The surface covered by this binder is mostly helical. One helix offers a methionine, a phenylalanine, a tyrosine and an alanine, with a lysine just beyond them, and nearby loop, strand and helix residues complete the patch. It belongs to a bacterial polymerase nucleotidyl transferase domain-containing protein, and the binder is a 120-residue nanobody.

Target sequence: MNRDEIIKTLQAREGDLRARGVTHAALFGSVARGEQRPDSDIDILVDLDPDIVATMFDYAGVKDYVASLFHTSVDVIDRDALKPRLRRRVATDAIYAF

Starting nanobody: QVQLVESGGGLVQAGGSLRLSCAASGSTSGIYHMGWYRQAPGKQRELVAAISRDGIAEYGDFVKGRFTISRGNAKNTVYLQMNSLSVEDTAVYYCAALVHLAGPGLQDYWGQGTQVTVSS

Here is the predicted structure of the unmutated complex.
């Protein structure tokens, strides 16, 4: 999938994602830059509402749901889990769906 | 880092029991939850059980009272007691830890997995 298709997919599922505690979702990494290889993961950045995502089951549910939207391997990353050195790169190439 | 090492997997007959263990090491002070996932060939990974630092346990619906998760005295070890095993429980079982980061962020860590095989 190209980046426009990925963004449209995330936008189409905004209601379901918000219900699961995703407050923002963005594409980043090689796919966002148009530099993907055939074996590239889709890298999705999320912000999570801690009142909704409170347990390991809640967290696993978010990751499983996002992965289910695509046929390619997906890496779902909490924004606050990014190492400081990666945050600048991600801010530069991130494309927000919502 | 957090490093997770699983043990206790193996071959067991249907109706039997196994006890899995997982030891966490490294920067363990931020561990918020520990738990077990499993993955059978051709299936997605699924969360089996999780236990909070305070000992509150949750289970996947398919467990149906057959498994019990518990913590060791040092809180850096978790166990999964699996009873009444069936062929459908055959999978690689992964220990996982969910860590609070600075701020509201969450990060998960995973072990290498231990094979559980249930024969009929």
């Amino acid at each position: 999938m190209n980046r426009d298709e990925i963004i449209k997919t995330l936008q189409a599922r905004e209601g379901d994602l918000r219900a699961r505690g995703v407050t923002h979702a963005a594409l980043f990494g090689s796919v966002a830059r148009g530099e993907q290889r055939p074996d590239s993961d889709i890298d999705i950045l999320v912000d999570l509402d801690p009142d909704i995502v409170a347990t390991m089951f809640d967290y696993a549910g978010v990751k499983d749901y996002v992965a289910s939207l695509f046929h390619t391997s997906v890496d779902v990353i909490d924004r606050d889990a990014l190492k400081p050195r990666l945050r600048r790169r991600v801010a530069t190439d991130a494309i927000y769906a919502f | 880092q957090v490093q997770l090492v699983e043990s206790g997997g193996g071959l067991v007959q249907a109706g039997g029991s196994l006890r899995l263990s997982c030891a966490a090491s490294g920067s363990t002070s931020g561990i918020y939850h520990m738990g077990w996932y499993r993955q059978a060939p051709g299936k997605q990974r699924e969360l089996v059980a999780a236990i909070s630092r305070d000992g509150i346990a949750e289970y996947g619906d398919f467990v149906k009272g057959r498994f019990t998760i518990s913590r060791g005295n040092a809180k850096n070890t978790v166990y999964l007691q699996m009873n009444s095993l069936s062929v459908e429980d055959t999978a690689v079982y992964y220990c996982a830890a969910l860590v609070h980061l600075a701020g509201p962020g969450l990060q998960d860590y995973w072990g290498q997995g231990t094979q559980v095989t249930v024969s009929s």

All structures and binding outcomes here were computed, and none has been checked by experiment. Residues are numbered sequentially along each chain, not by an antibody scheme. Each variant carried one substitution in the parent, meaning the best nanobody up to that point.

With P104I, in the binder's CDR3 loop, the predicted complex weakened greatly. Pro104 had rested against the target's Asp80, whereas the isoleucine variant could not be placed on the target with confidence. A bulky, branched side chain may be hard to accommodate at this point in the loop.

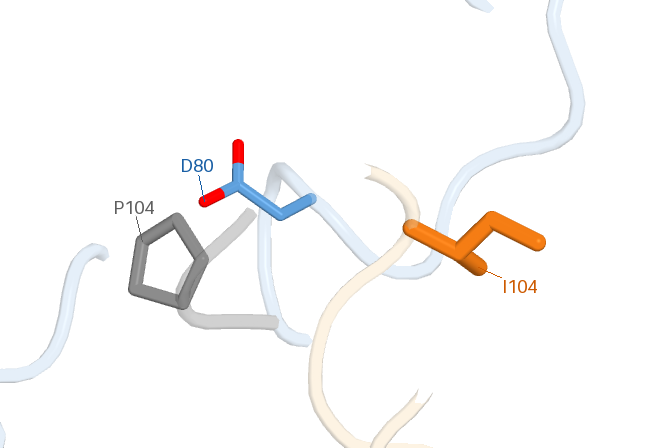
P104I overlaid on the parent's pose near Asp80, with the old side chain in gray, the new one in orange and the target in blue. Throughout, dashed lines are the polar contacts of just the one model drawn; only those that persist from model to model count as bonds in the text.

The binder bearing E58L, in CDR2, was predicted to fall far short of the parent. Its original glutamate lay against the target's Thr55 and Phe57, and with leucine no reliable binding mode emerged. Leucine might seem a natural partner for phenylalanine, but this site may need a side chain with a polar tip.

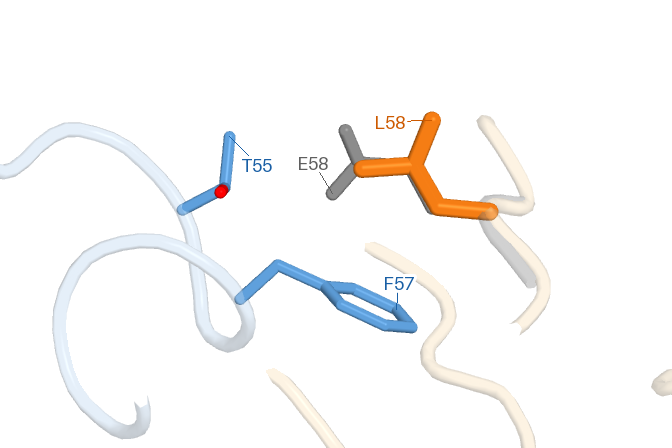
E58L overlaid on the parent's pose, with the target's Thr55 and Phe57.

Set against the parent, H33M in CDR1 came out equivalent in predicted binding. Histidine contacted the target's Met56, and methionine reached both Met56 and Thr55. The wider reach brought no clear benefit, perhaps because a flexible chain pays a price for being held still, and the substitution was not kept.

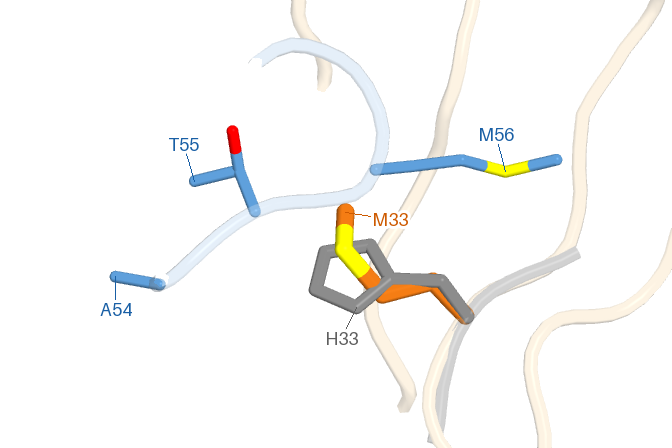
H33M beside the target's Ala54, Thr55 and Met56.

In terms of modeled binding, L101G made the nanobody inferior to the parent. Leu101 in CDR3 had covered the target's Ala81, and without it the binder's placement became uncertain. Glycine has no side chain to supply that nonpolar contact, and it may also have loosened this part of the loop.

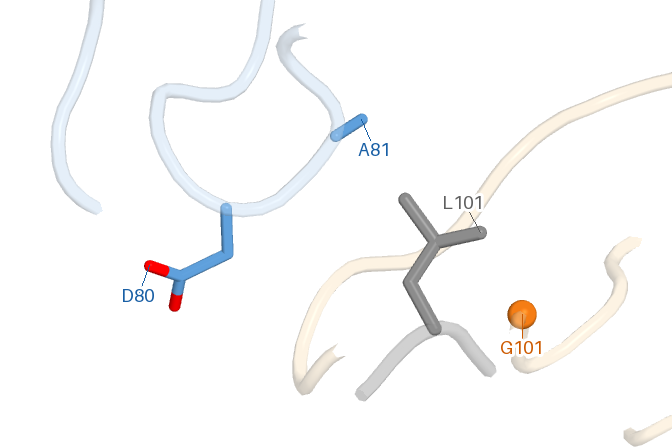
L101G beside the target's Asp80 and Ala81.

The L98T variant was predicted to hold the target far less tightly than the parent. Leu98 in CDR3 had nestled against the target's Met56 and Tyr59, while threonine yielded no dependable complex. Shorter and partly polar, it was probably a poor filler for the space beside these two large hydrophobic residues.

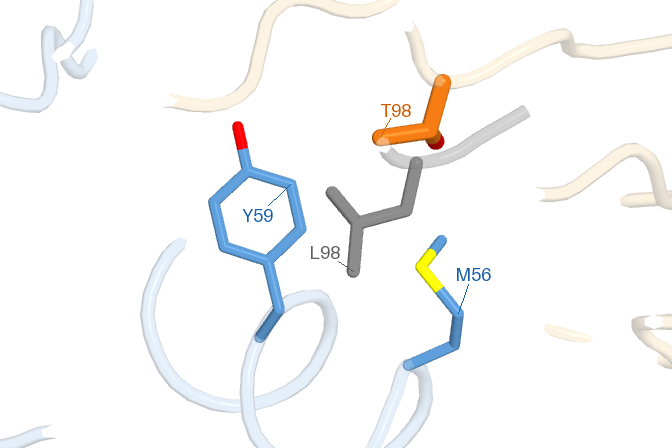
L98T with the target's Met56 and Tyr59.

As a variant of the parent, L106A was a much weaker predicted binder. Leu106 in CDR3 had leaned on the target's Tyr59 while its backbone formed a hydrogen bond to the target's Asp78. The alanine version had no clear docking position. Alanine has the same backbone groups, so the likely cause was the missing side-chain bulk, which may also help line up that bond.

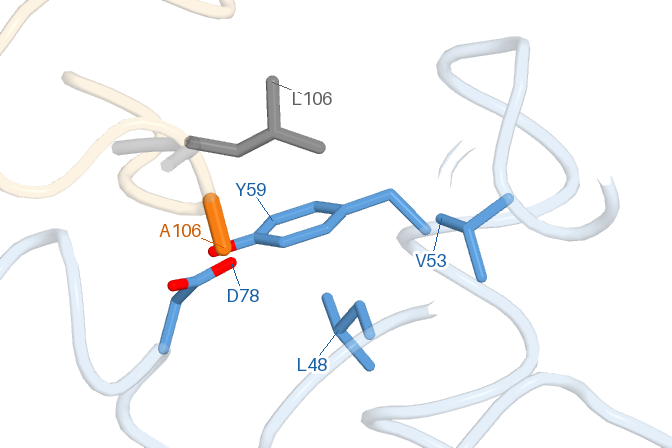
L106A overlaid on the parent's pose, among the target's Leu48, Val53, Tyr59 and Asp78.

Owing to A96L, at the base of CDR3, the modeled complex weakened. Ala96 only grazed the target's Met56, and enlarging it left the binding geometry in doubt. A light contact need not mean there is a cavity to fill, and leucine may simply have crowded its neighbors.

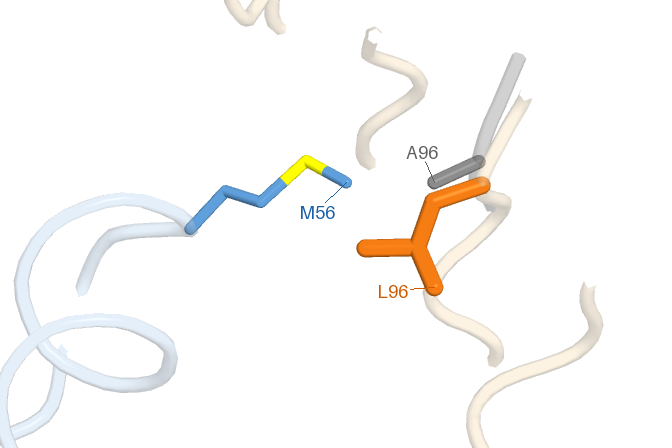
A96L near the target's Met56.

The nanobody carrying E58R underperformed the parent in the predictions. Glutamate's contacts with the target's Thr55 and Phe57 gave way to an uncertain arrangement. The loss was smaller than with leucine, which could mean that a long, polar-tipped chain preserves part of glutamate's role even with the charge reversed.

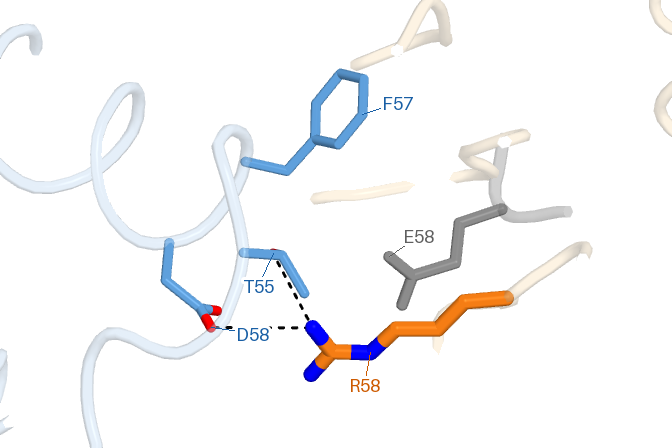
E58R with the target's Thr55, Phe57 and Asp58.

For D108A in CDR3, the computed comparison with the parent came out far worse. Asp108 had sat against the target's Tyr59 and formed a salt bridge with its Lys63. Alanine cannot pair with a positive charge, which plausibly explains why this variant found no convincing fit.

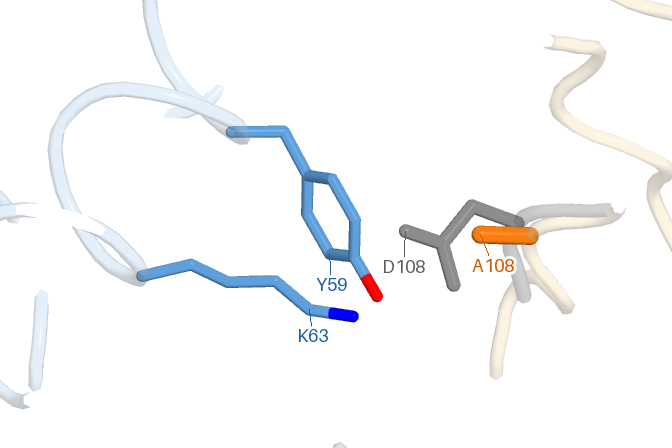
D108A overlaid on the parent's pose, with the target's Tyr59 and Lys63.

At the same position, D108Q was expected to make the binder markedly inferior to the parent. No trustworthy structure showed what became of the contacts with the target's Tyr59 and Lys63. Glutamine can form hydrogen bonds but is neutral and longer than aspartate, so polarity alone seemed insufficient. The charge, the short reach or both probably mattered.

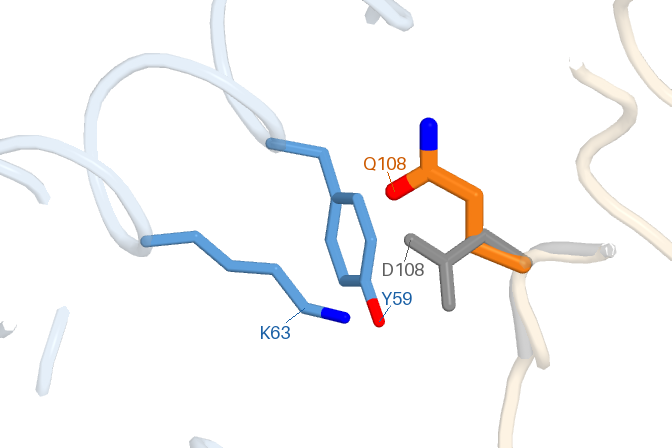
D108Q overlaid on the parent's pose, beside the target's Tyr59 and Lys63.

The complex with the M34V variant was modeled as less tight than the parent's. Met34 in CDR1 only brushed the target's Met56, yet valine left the binder without a well-defined position. So faint a contact does not explain the result, though this residue usually points into a nanobody's core and may support the loop from beneath.

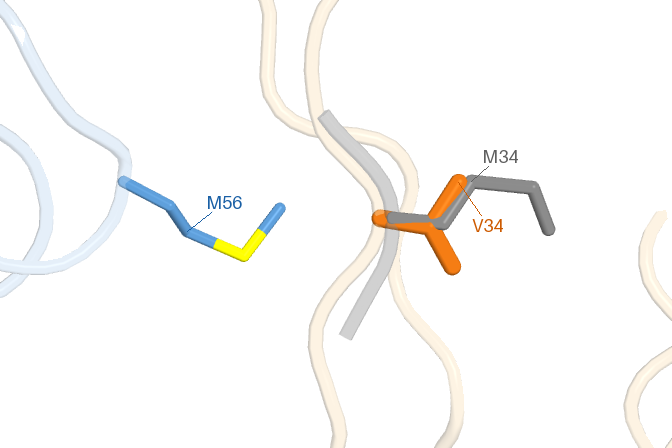
M34V overlaid on the parent's pose, near the target's Met56.

G105Y, in CDR3, gave a far weaker predicted binder than the parent. Gly105 had made glancing contact with the target's Asp78 and Asp80, and the tyrosine variant could not be docked reliably. There may be no room for a ring where the loop passes these residues, or the backbone may need a bend that glycine adopts most easily.

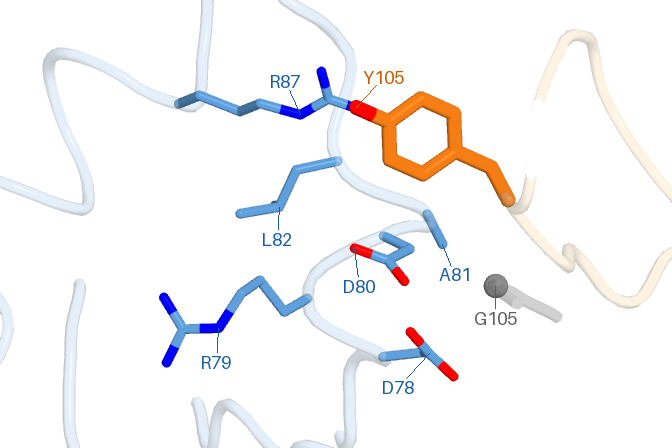
G105Y overlaid on the parent's pose, with the target's Asp78 through Leu82 and Arg87.

With L98I, the computed complex weakened. Leucine's fit against the target's Met56 and Tyr59 was replaced by a doubtful placement, even though isoleucine is just as large and similarly nonpolar. Together with the larger loss for threonine, this suggested that both hydrophobic bulk and shape count here, since both replacements branch closer to the backbone than leucine does.

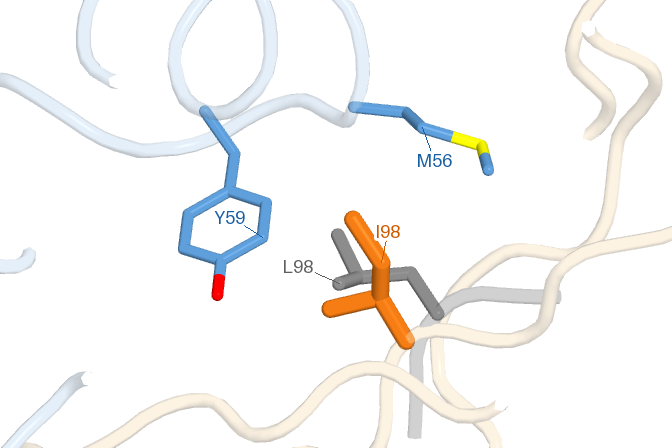
L98I with the target's Met56 and Tyr59.

The binder bearing H33N was predicted to do worse than the parent. Histidine's ring had lain against the target's Met56, while asparagine produced no credible bound structure. Since methionine had been tolerated, the trouble was probably that a small polar amide offers too little surface to a hydrophobic partner.

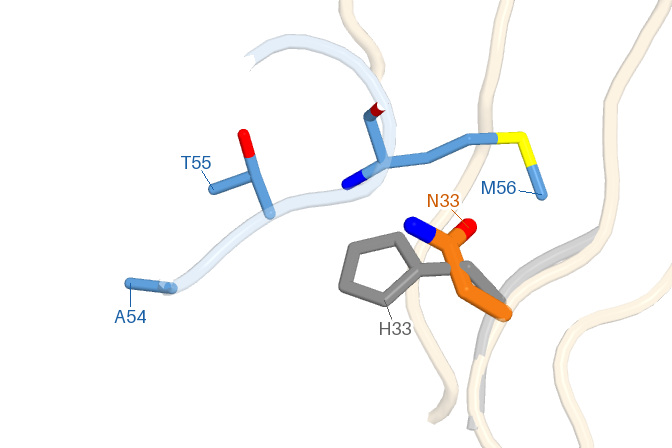
H33N overlaid on the parent's pose, beside the target's Ala54, Thr55 and Met56.

Compared with the parent, still the starting nanobody, H33F came out better in predicted binding and was carried forward. Phenylalanine kept the contact with the target's Met56 and added Thr55. Methionine had reached the same residues without a gain, so the advantage likely came from the broad, rigid, nonpolar ring, a good partner for a sulfur-containing side chain.

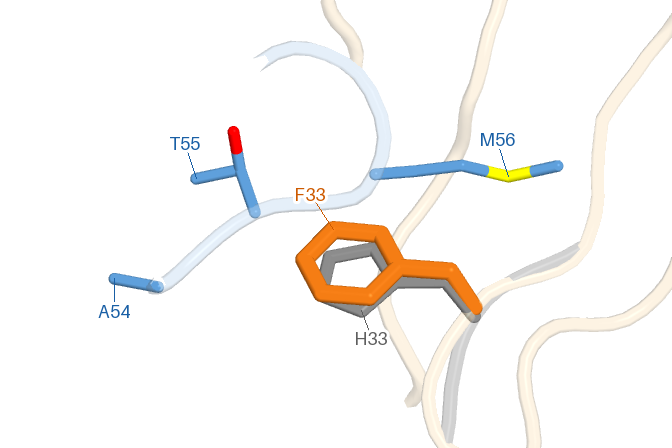
H33F beside the target's Ala54, Thr55 and Met56.

Adding H100R in CDR3 made the nanobody superior to its new parent in modeled binding. Neither histidine nor arginine touched the target consistently, and elsewhere the binder's Glu58 lost its contact with the target's Thr55. The contacts therefore do not explain the gain. Arg100 joined Phe33 in the parent.

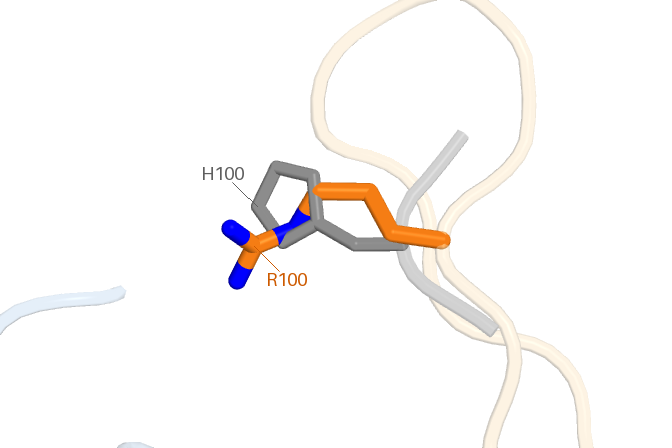
H100R on the binder, with no target residue close enough to be drawn.

The P104G variant was predicted to bind far more tightly than that parent, and replaced it. Proline had rested on the target's Asp80, whereas glycine made no lasting target contact. Proline's ring restricts the backbone, so removing it may have let CDR3 settle more comfortably around the neighboring Leu101 and Leu106. A need for freedom and little bulk would also fit the poor result with isoleucine.

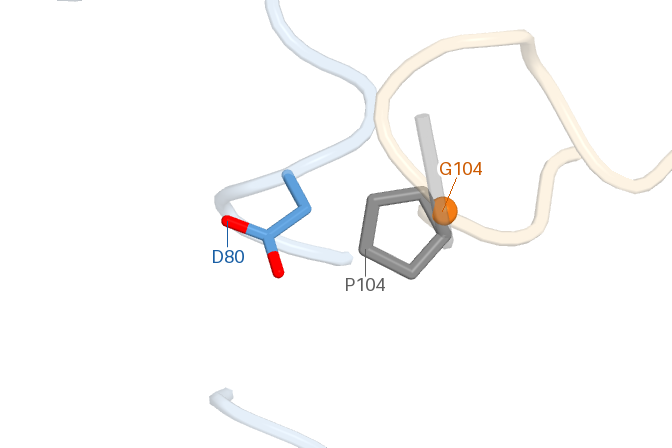
P104G near the target's Asp80.

As a variant of the updated parent, D54E in CDR2 was predicted to be about equally effective. Neither aspartate nor glutamate stayed in contact with the target, so lengthening the side chain while keeping its charge presumably changed little. The parent retained Asp54.

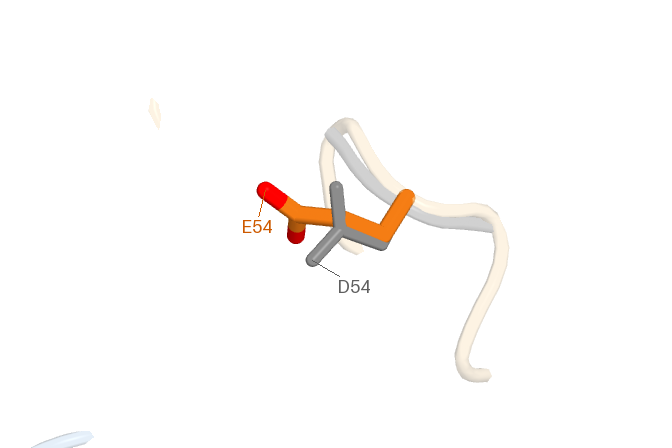
D54E on the binder, with no target residue close enough to be drawn.

The best design overall combined H33F, H100R and P104G. Its predicted binding was far better than that of the starting nanobody, and its interface was modeled with confidence.

Final nanobody: QVQLVESGGGLVQAGGSLRLSCAASGSTSGIYFMGWYRQAPGKQRELVAAISRDGIAEYGDFVKGRFTISRGNAKNTVYLQMNSLSVEDTAVYYCAALVRLAGGGLQDYWGQGTQVTVSS

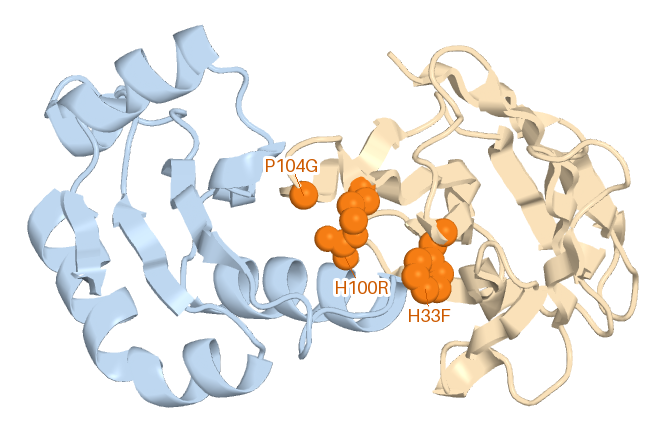
The whole final complex, with the target in pale blue, the binder in pale orange and the H33F, H100R and P104G positions as orange spheres.

The predictions favor a binder that surrounds the target's Met56 and its helical neighbors with well-fitted nonpolar side chains. In the final model, the binder's Phe33, Tyr37, Leu47, Ala50 and Leu98 all met Met56, and between them also covered the target's Thr55, Phe57, Tyr59 and Ala60. A nonpolar aromatic ring did best at binder position 33 and leucine at 98, while 37, 47 and 50 were never varied. Around that center, the models favor keeping Glu58 against the target's Phe57, Leu101 on its Ala81, and Asp108 paired with its Lys63. They also favor Leu106, with its side chain on the target's Tyr59 and its backbone bonded to Asp78.

Within CDR3, the predictions prefer glycine at 104 and 105 and, for reasons the contacts leave open, arginine at 100. They argue against adding bulk at 96, 104 or 105, trimming the contacting leucines, neutralizing Asp108, swapping Met34 for valine, or putting small polar side chains at 33 or 98, where the binder faces the target's methionine.